# Fitting a nanobody to a bacterial HEPN domain

Let's start with an aspartate. It sits on a helix in our target, a bacterial HEPN domain-containing protein, and the starting nanobody reaches it from both CDR1 and CDR2. Around it lie more acidic side chains and a loop with a run of leucines.

Here is the target: MKDKSDIVKAWIRKAENDLINATNSINIKPKPPLDTVCFHAQQCAEKYLKAYLVQCGINFEKTHDLGELVLLAAKVDGDFQEIIDISEKLTDYAVDIRYPLLLEEPTEEEARETIEMAEKIKEFVLSKLPR

And here is the starting binder: QVQLQESGGGLVQAGGSLRLSCAASGSISSIHIMGWYRQAPGKEREFVAAITRAGRTYYADSVKGRFTISRDNAKNTVYLQMNSLKPEDTAVYYCAVFDLNRGEFAYWGQGTQVTVSS

This is the structural model for those sequences.
Amino acid sequence: MKDKSDIVKAWIRKAENDLINATNSINIKPKPPLDTVCFHAQQCAEKYLKAYLVQCGINFEKTHDLGELVLLAAKVDGDFQEIIDISEKLTDYAVDIRYPLLLEEPTEEEARETIEMAEKIKEFVLSKLPR
Amino acid sequence: QVQLQESGGGLVQAGGSLRLSCAASGSISSIHIMGWYRQAPGKEREFVAAITRAGRTYYADSVKGRFTISRDNAKNTVYLQMNSLKPEDTAVYYCAVFDLNRGEFAYWGQGTQVTVSS
């Protein structure tokens, strides 16, 4: 049986793989796959939030809605309200890859912004995890 | 479960305006994208507009510049302001909610009739 610390570390490792994919993919020439960049940025943030919930012993549904995960975390630590807005914004970008509602692709600026949002969520979660 | 209640349809002259509303009830945390589709007689249902919880909007080309979607997150209500209406906008308008985890619009209203006379 893996203990809680092993499970938290596994979620973080998978989150870092998503961040690597996003940061490498945005540099692909001549046309980076910007929707895929946004997807991996959202997945990075999702996995960091899940790592925190595992650390706290909080059950969560299978979901890609970062706002849902943040609200669960906020029940334990109200500071998580600080990241609700960027979490909901980042969730919006992952919807486009899952459902091509309007066939609108993100701009390079939007994709770089999703990486920044994922990094902010990562730094926030790491500040709340034990050392 | 999500329940949808539409209102605001009716008869209007070409060039006129209507405002549609749709109130959603159910789990607030699961209502990420709300939108409108329409279906004219003898045609397939088509996308009109959608809005995310964070406020990002999407419009079909046929309505851009004339229709504005908005949302009140506290009330879980989506609005469609329809200006400069044309006879070709005549349709039953359906409110819909996207289920992020299923990857599809999974909840639908009963529809409200919009009729634009020339």

Every structure and verdict you will meet is computed, and no affinity has been measured. Numbering runs sequentially along each chain, without an antibody scheme. Our aspartate is target D92, and mutations are always on the binder.

## Around D92 and the leucine loop

We begin with H32Y+Y59H. H32, in CDR1, rests against target T91 and D92 and hydrogen-bonds to D92, while Y59 in CDR2 has no lasting contact. Given H32Y+Y59H, the model would expect essentially unaltered binding. The tyrosine bonds to target D65 and also touches E88 and T91, while H59 stays out of contact. One acidic partner seems to substitute for another, and we keep the starting design.

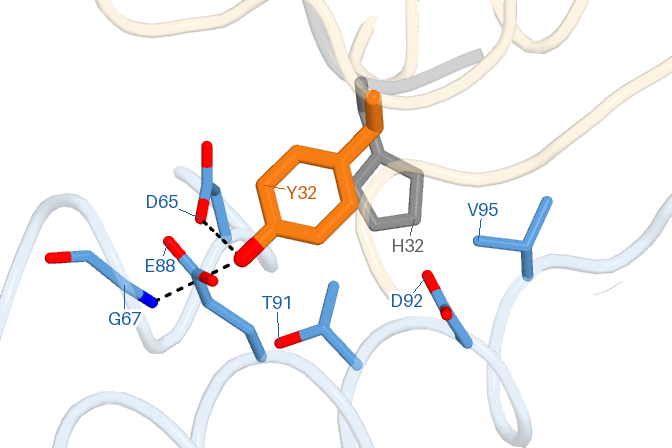
H32Y near target D65, E88, T91 and D92, with the old side chain gray, the new one orange and target residues blue. These views use one predicted model apiece and draw its polar contacts as dashes; the text counts only contacts that most of the models share.

Next is R53M+Y58H+F105L. In CDR2, R53 forms salt bridges with target D65 and E88, and Y58 bonds to D96 while lying against L102 and E104. In CDR3, F105 touches target L101. The predicted call: no difference. M53 only brushes the target, L105 loses contact, and H58 lies along target L102 to E104. Binder H32 gains a bond to target D65, which may help offset the lost salt bridges.

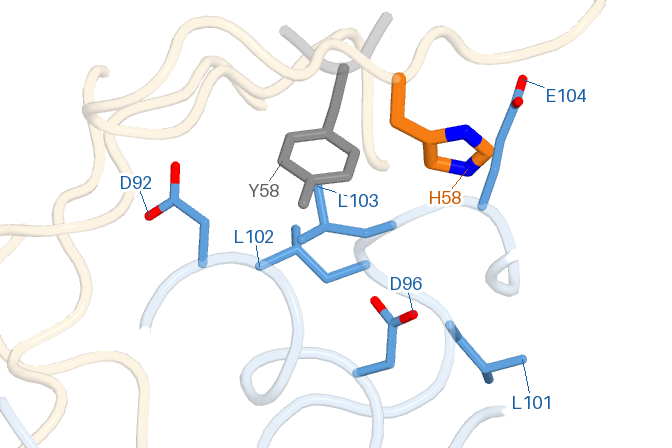
Y58H with target D92, D96 and L101 to E104.

Now Y58F+N101R removes that tyrosine's hydroxyl and replaces a CDR3 asparagine that touches target T63. This variant should, by prediction, bind about as avidly as the running best. F58 keeps its contacts with target L102 and E104 but cannot bond to D96, and R101 pairs with target E68. Either these changes cancel or neither matters much.

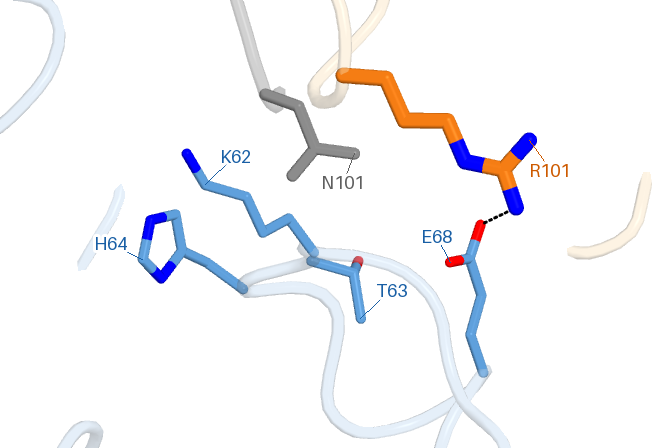
N101R with target K62, T63, H64 and E68.

## The D65 and V95 patch and its neighbors

The next change is S29T+L100G+F105Y. S29 in CDR1 grazes target D65 and E68, L100 in CDR3 sits against D65 and V95, and F105 meets L101. The predicted effect on the binder's hold: looser. The model cannot place this variant with confidence. Glycine removes a hydrophobic side chain and makes the loop more flexible, so I suspect it, though the mutations are not separated.

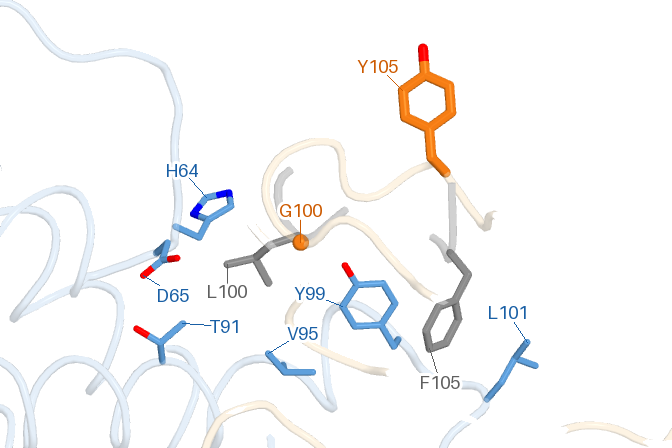
L100G+F105Y with target H64, D65, T91, V95, Y99 and L101.

S29K+L100Y revisits the serine near target E68 and the leucine against V95. Modelled binding is flat against the running best. K29 finds no regular partner, while Y100 spreads over target H64, D65, T91 and V95, and binder F105 leaves target L101. Position 100 apparently has room for a ring.

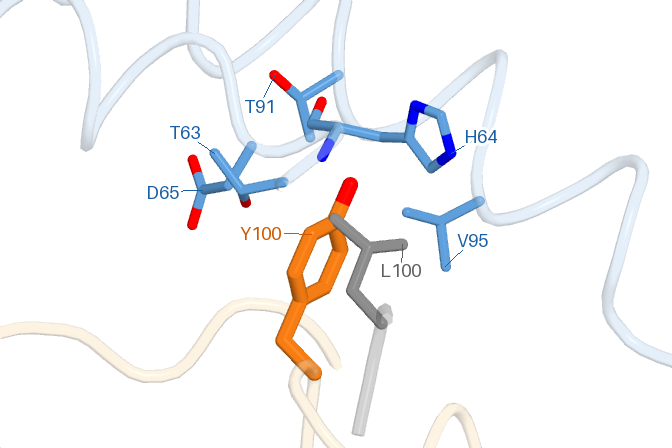
L100Y with target T63, H64, D65, T91 and V95.

Consider S30K+F98Y. S30 in CDR1 skims target E68, and F98 in CDR3 leans on target Y99. With both mutations in place, the binder is predicted to match the running best. K30 forms salt bridges with target D65 and E88, and Y98 adds contact with V95 and a bond to the backbone of target R98. But binder H32 abandons target T91 and D92 for D65, so the gains may come at a price.

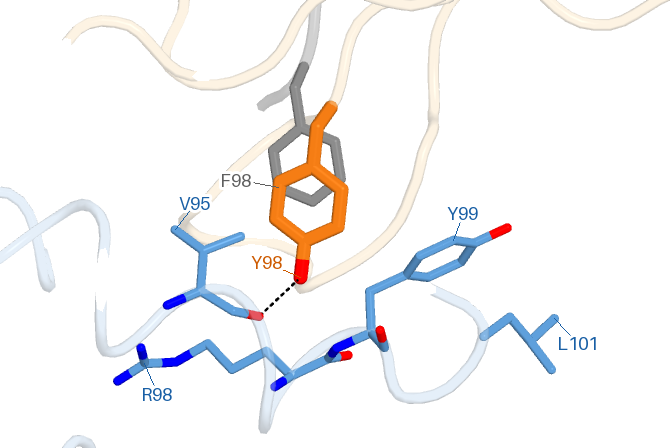
F98Y with target V95, R98, Y99 and L101.

## The helix face and its edges

R53F+A54N+L100N replaces the arginine that pairs with target D65 and E88, the CDR2 alanine against E88 and K89, and the leucine against V95. Given these mutations, the model would expect diminished binding. No reliable bound arrangement emerges. R53M was tolerated, so losing that charge is probably not the whole story. As with L100G, position 100 loses its hydrophobic bulk, though the other mutations may contribute.

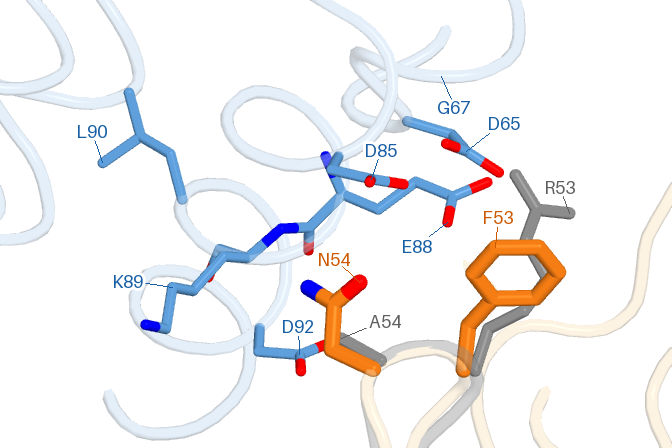
A54N+R53F laid onto the earlier design's pose, with target D65, G67, D85, E88, K89 and D92.

A54I+Y59F enlarges the alanine beside target E88 and K89 and alters the tyrosine that sits out of contact. The computed call: no difference. I54 touches target K89, D92 and Y93, with a bond from its backbone to D92, and F59 remains uninvolved. The helix face seems to accept extra bulk here.

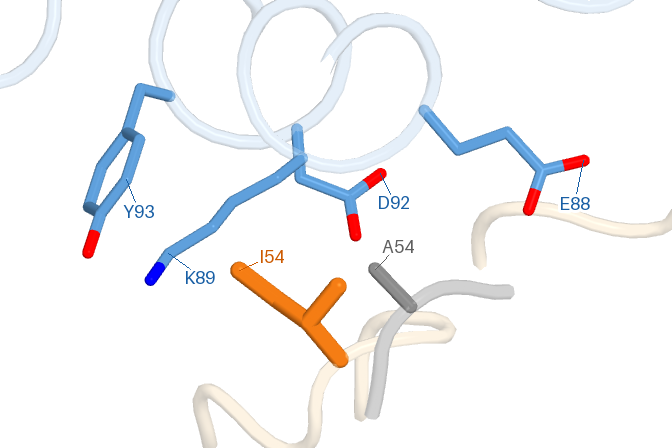
A54I with target E88, K89, D92 and Y93.

In S29F+G103D, both old residues are peripheral: S29 near target D65 and E68, and G103 in CDR3 near target R98 and Y99. We would expect this variant to bind as avidly as the running best, still our starting design. F29 settles against target E68, but D103 forms no salt bridge with R98. Neither seems to find a strong chemical match.

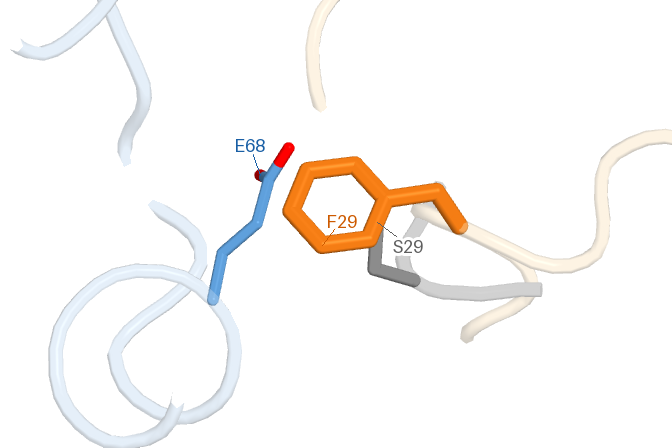
S29F with target E68.

Our next change is S29R+A54F+F98Y, at the serine grazing target D65 and E68, the alanine against E88 and K89, and the ring against Y99. The predicted effect on the hold: tighter, making this the running best. R29 reaches target L71, F54 lies against K89 with its backbone bonded to D92, and Y98 touches V95 and Y99. The larger side chains plausibly cover more surface together. F98Y also appeared in a neutral variant, and none of these mutations can claim the credit alone.

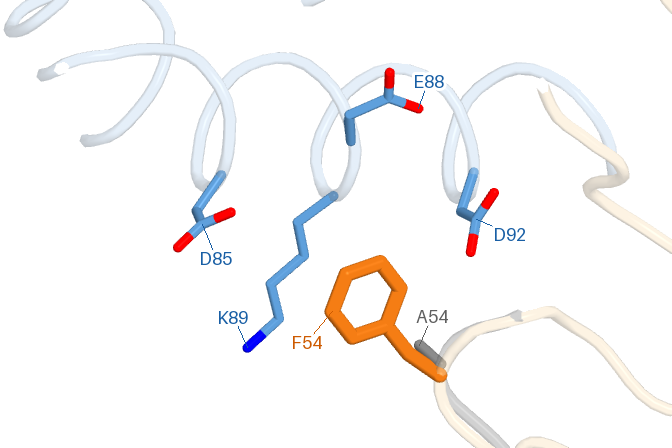
A54F with the old binder laid onto the new pose, beside target D85, E88, K89 and D92.

## From D96 into the loop

On that background we try T57I+G103N. T57 in CDR2 just reaches target E104, and G103 just reaches R98 and Y99. Predicted binding is up, and both mutations carry forward. I57 remains marginal, while N103 bonds to the backbone of target D96. Binder framework residue F47 gains contact with target L101, though binder R56 loses its salt bridge to D96. Asparagine's amide can donate a hydrogen bond where aspartate's carboxylate cannot, which may explain part of the gain.

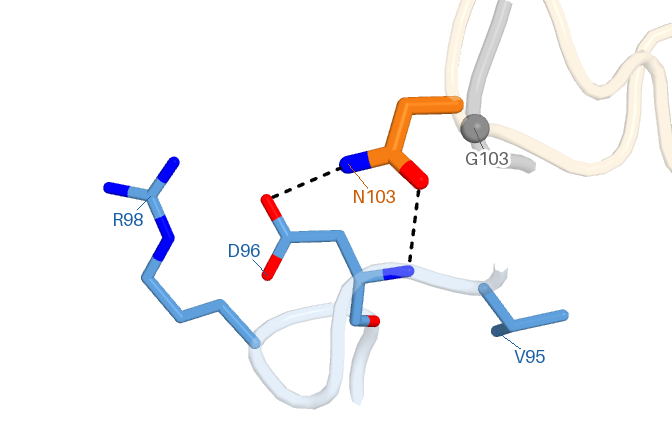
G103N with target V95, D96 and R98.

Now take R56K+Y98S. R56, in CDR2, bonds to the backbone of target D92 and lies against Y93, while Y98 touches V95. With these in place, the binder is predicted to underperform the running best. K56 forms salt bridges with target D96 and E110, and S98 bonds to Y99. Binder R29, which in the running best engages target D65, G67 and E68, loses those contacts. The new polar links apparently cannot replace what goes with the ring and the arginine.

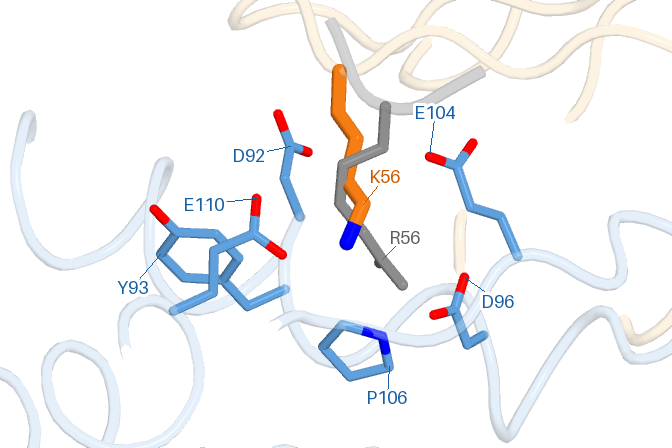
R56K with target D92, Y93, D96, E104, P106 and E110.

N103V+F105M replaces the asparagine bonded to the backbone of target D96 and a phenylalanine now only brushing Y99. Given this pair, the model would expect diminished binding. V103 merely skims target R98 and Y99, M105 has no persistent partner, and binder R29 lets go of target D65 and G67. Valine's side chain cannot hydrogen-bond, which fits a role for the amide, although position 105 changes too.

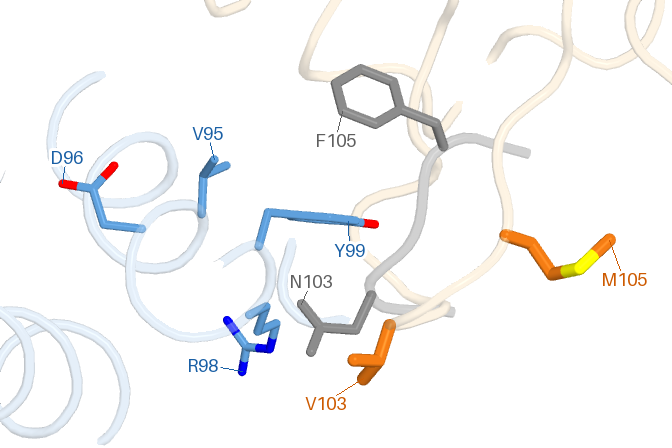
N103V+F105M with target V95, D96, R98 and Y99.

Back in CDR2, we have T52S+Y58R. T52 bonds to target D92, and Y58 rests against L102 and E104. The predicted call: better, and this becomes the running best. S52 keeps the bond to D92, while R58 stretches along target L101, L102 and L103 and bonds to the backbone of L101. Binder I33 now meets target L102, and binder R56 regains its salt bridge to D96. Arginine likely suits this loop by combining a long hydrocarbon stem with a hydrogen-bonding tip.

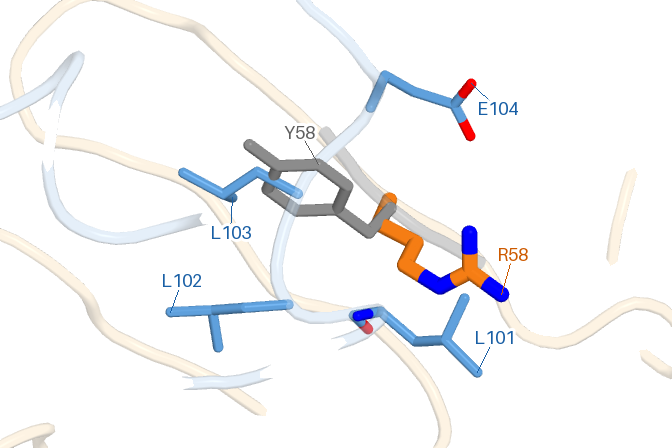
Y58R with target L101 to E104.

Then comes F54A+R56K. F54 covers target E88, K89 and D92. R56 bonds to the backbones of D92 and E104, touches Y93 and L103, and pairs with D96. By prediction, this variant should bind less avidly than the running best. A54 retains its backbone bond to target D92 but loses E88, and K56 shifts toward target L103 to E105 and E110. Both variants containing R56K fare worse, suggesting that charge alone cannot replace arginine's bridge between helix and loop, though neither isolates it.

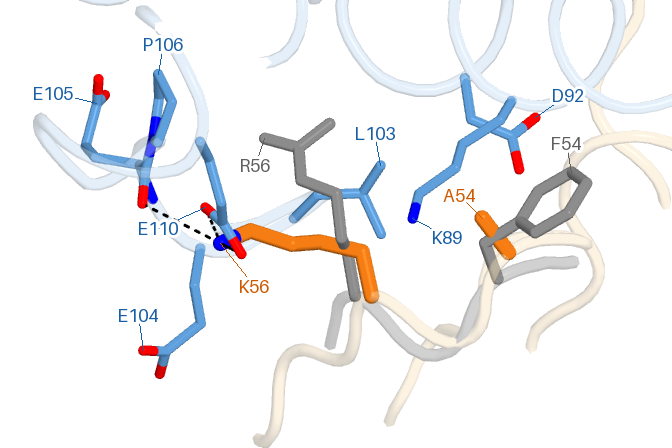
R56K+F54A with target K89, D92, L103 to P106 and E110.

In CDR3, the change is Y98W+L100I. Y98 lies against target Y99 and L102, and L100 against D65 and V95. The predicted effect on the hold: tighter, so we keep both. W98 has the same partners, I100 adds target H64, and binder H32 gains contact with D92. A broader ring and a differently branched chain may fit more snugly, but such similar contacts explain little.

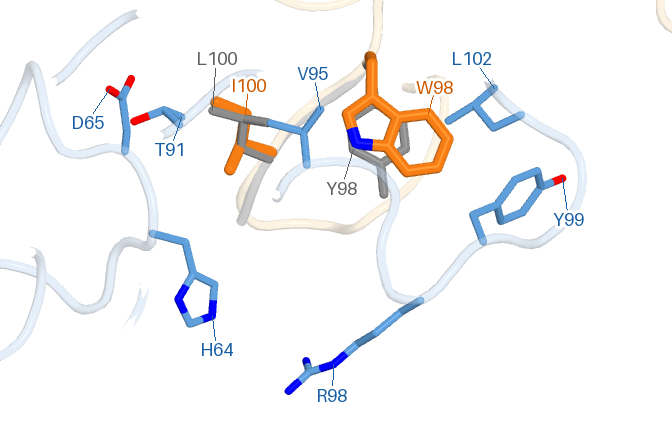
L100I+Y98W with target H64, D65, T91, V95, R98, Y99 and L102.

## What the target asks for

That variant is our overall best, with a confidently modelled interface and predicted binding far better than at the start. It carries S29R+T52S+A54F+T57I+Y58R+F98W+L100I+G103N.

Its sequence is: QVQLQESGGGLVQAGGSLRLSCAASGSIRSIHIMGWYRQAPGKEREFVAAISRFGRIRYADSVKGRFTISRDNAKNTVYLQMNSLKPEDTAVYYCAVWDINRNEFAYWGQGTQVTVSS

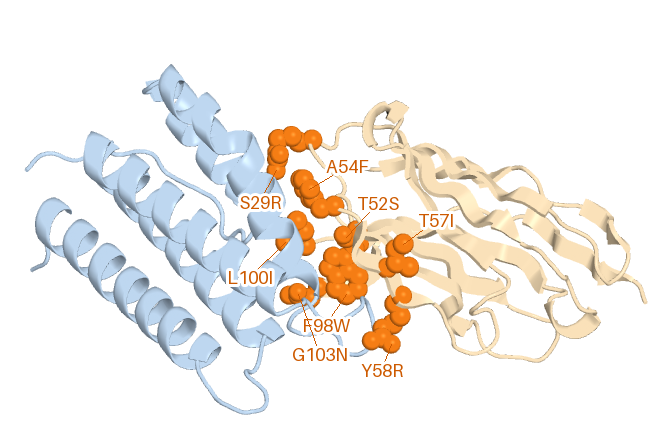
The final complex, with the target pale blue, the binder pale orange and side chains that differ from the start as orange spheres.

So what do the predictions favor, remembering that the mutations always came in groups? On the acidic side, they favor arginine at binder position 29, which ends up pairing with target D65, E68 and E88. Target D92 is met by hydrogen bonds from binder H32, a small hydroxyl side chain at 52 and the CDR2 backbone, with a ring at 54 covering the neighboring helix.

Across the rest of the site, they favor arginines at binder 56 and 58, which lie along the target's leucines and bond to its backbone. In CDR3, they favor a large aromatic at 98 against target Y99 and L102, hydrophobic bulk at 100 against V95, and asparagine at 103 near D96 and R98.

They argue against glycine or asparagine at binder 100, lysine at 56, serine at 98 and valine at 103. And be wary of adding salt bridges for their own sake, since several appear here with no predicted gain in binding.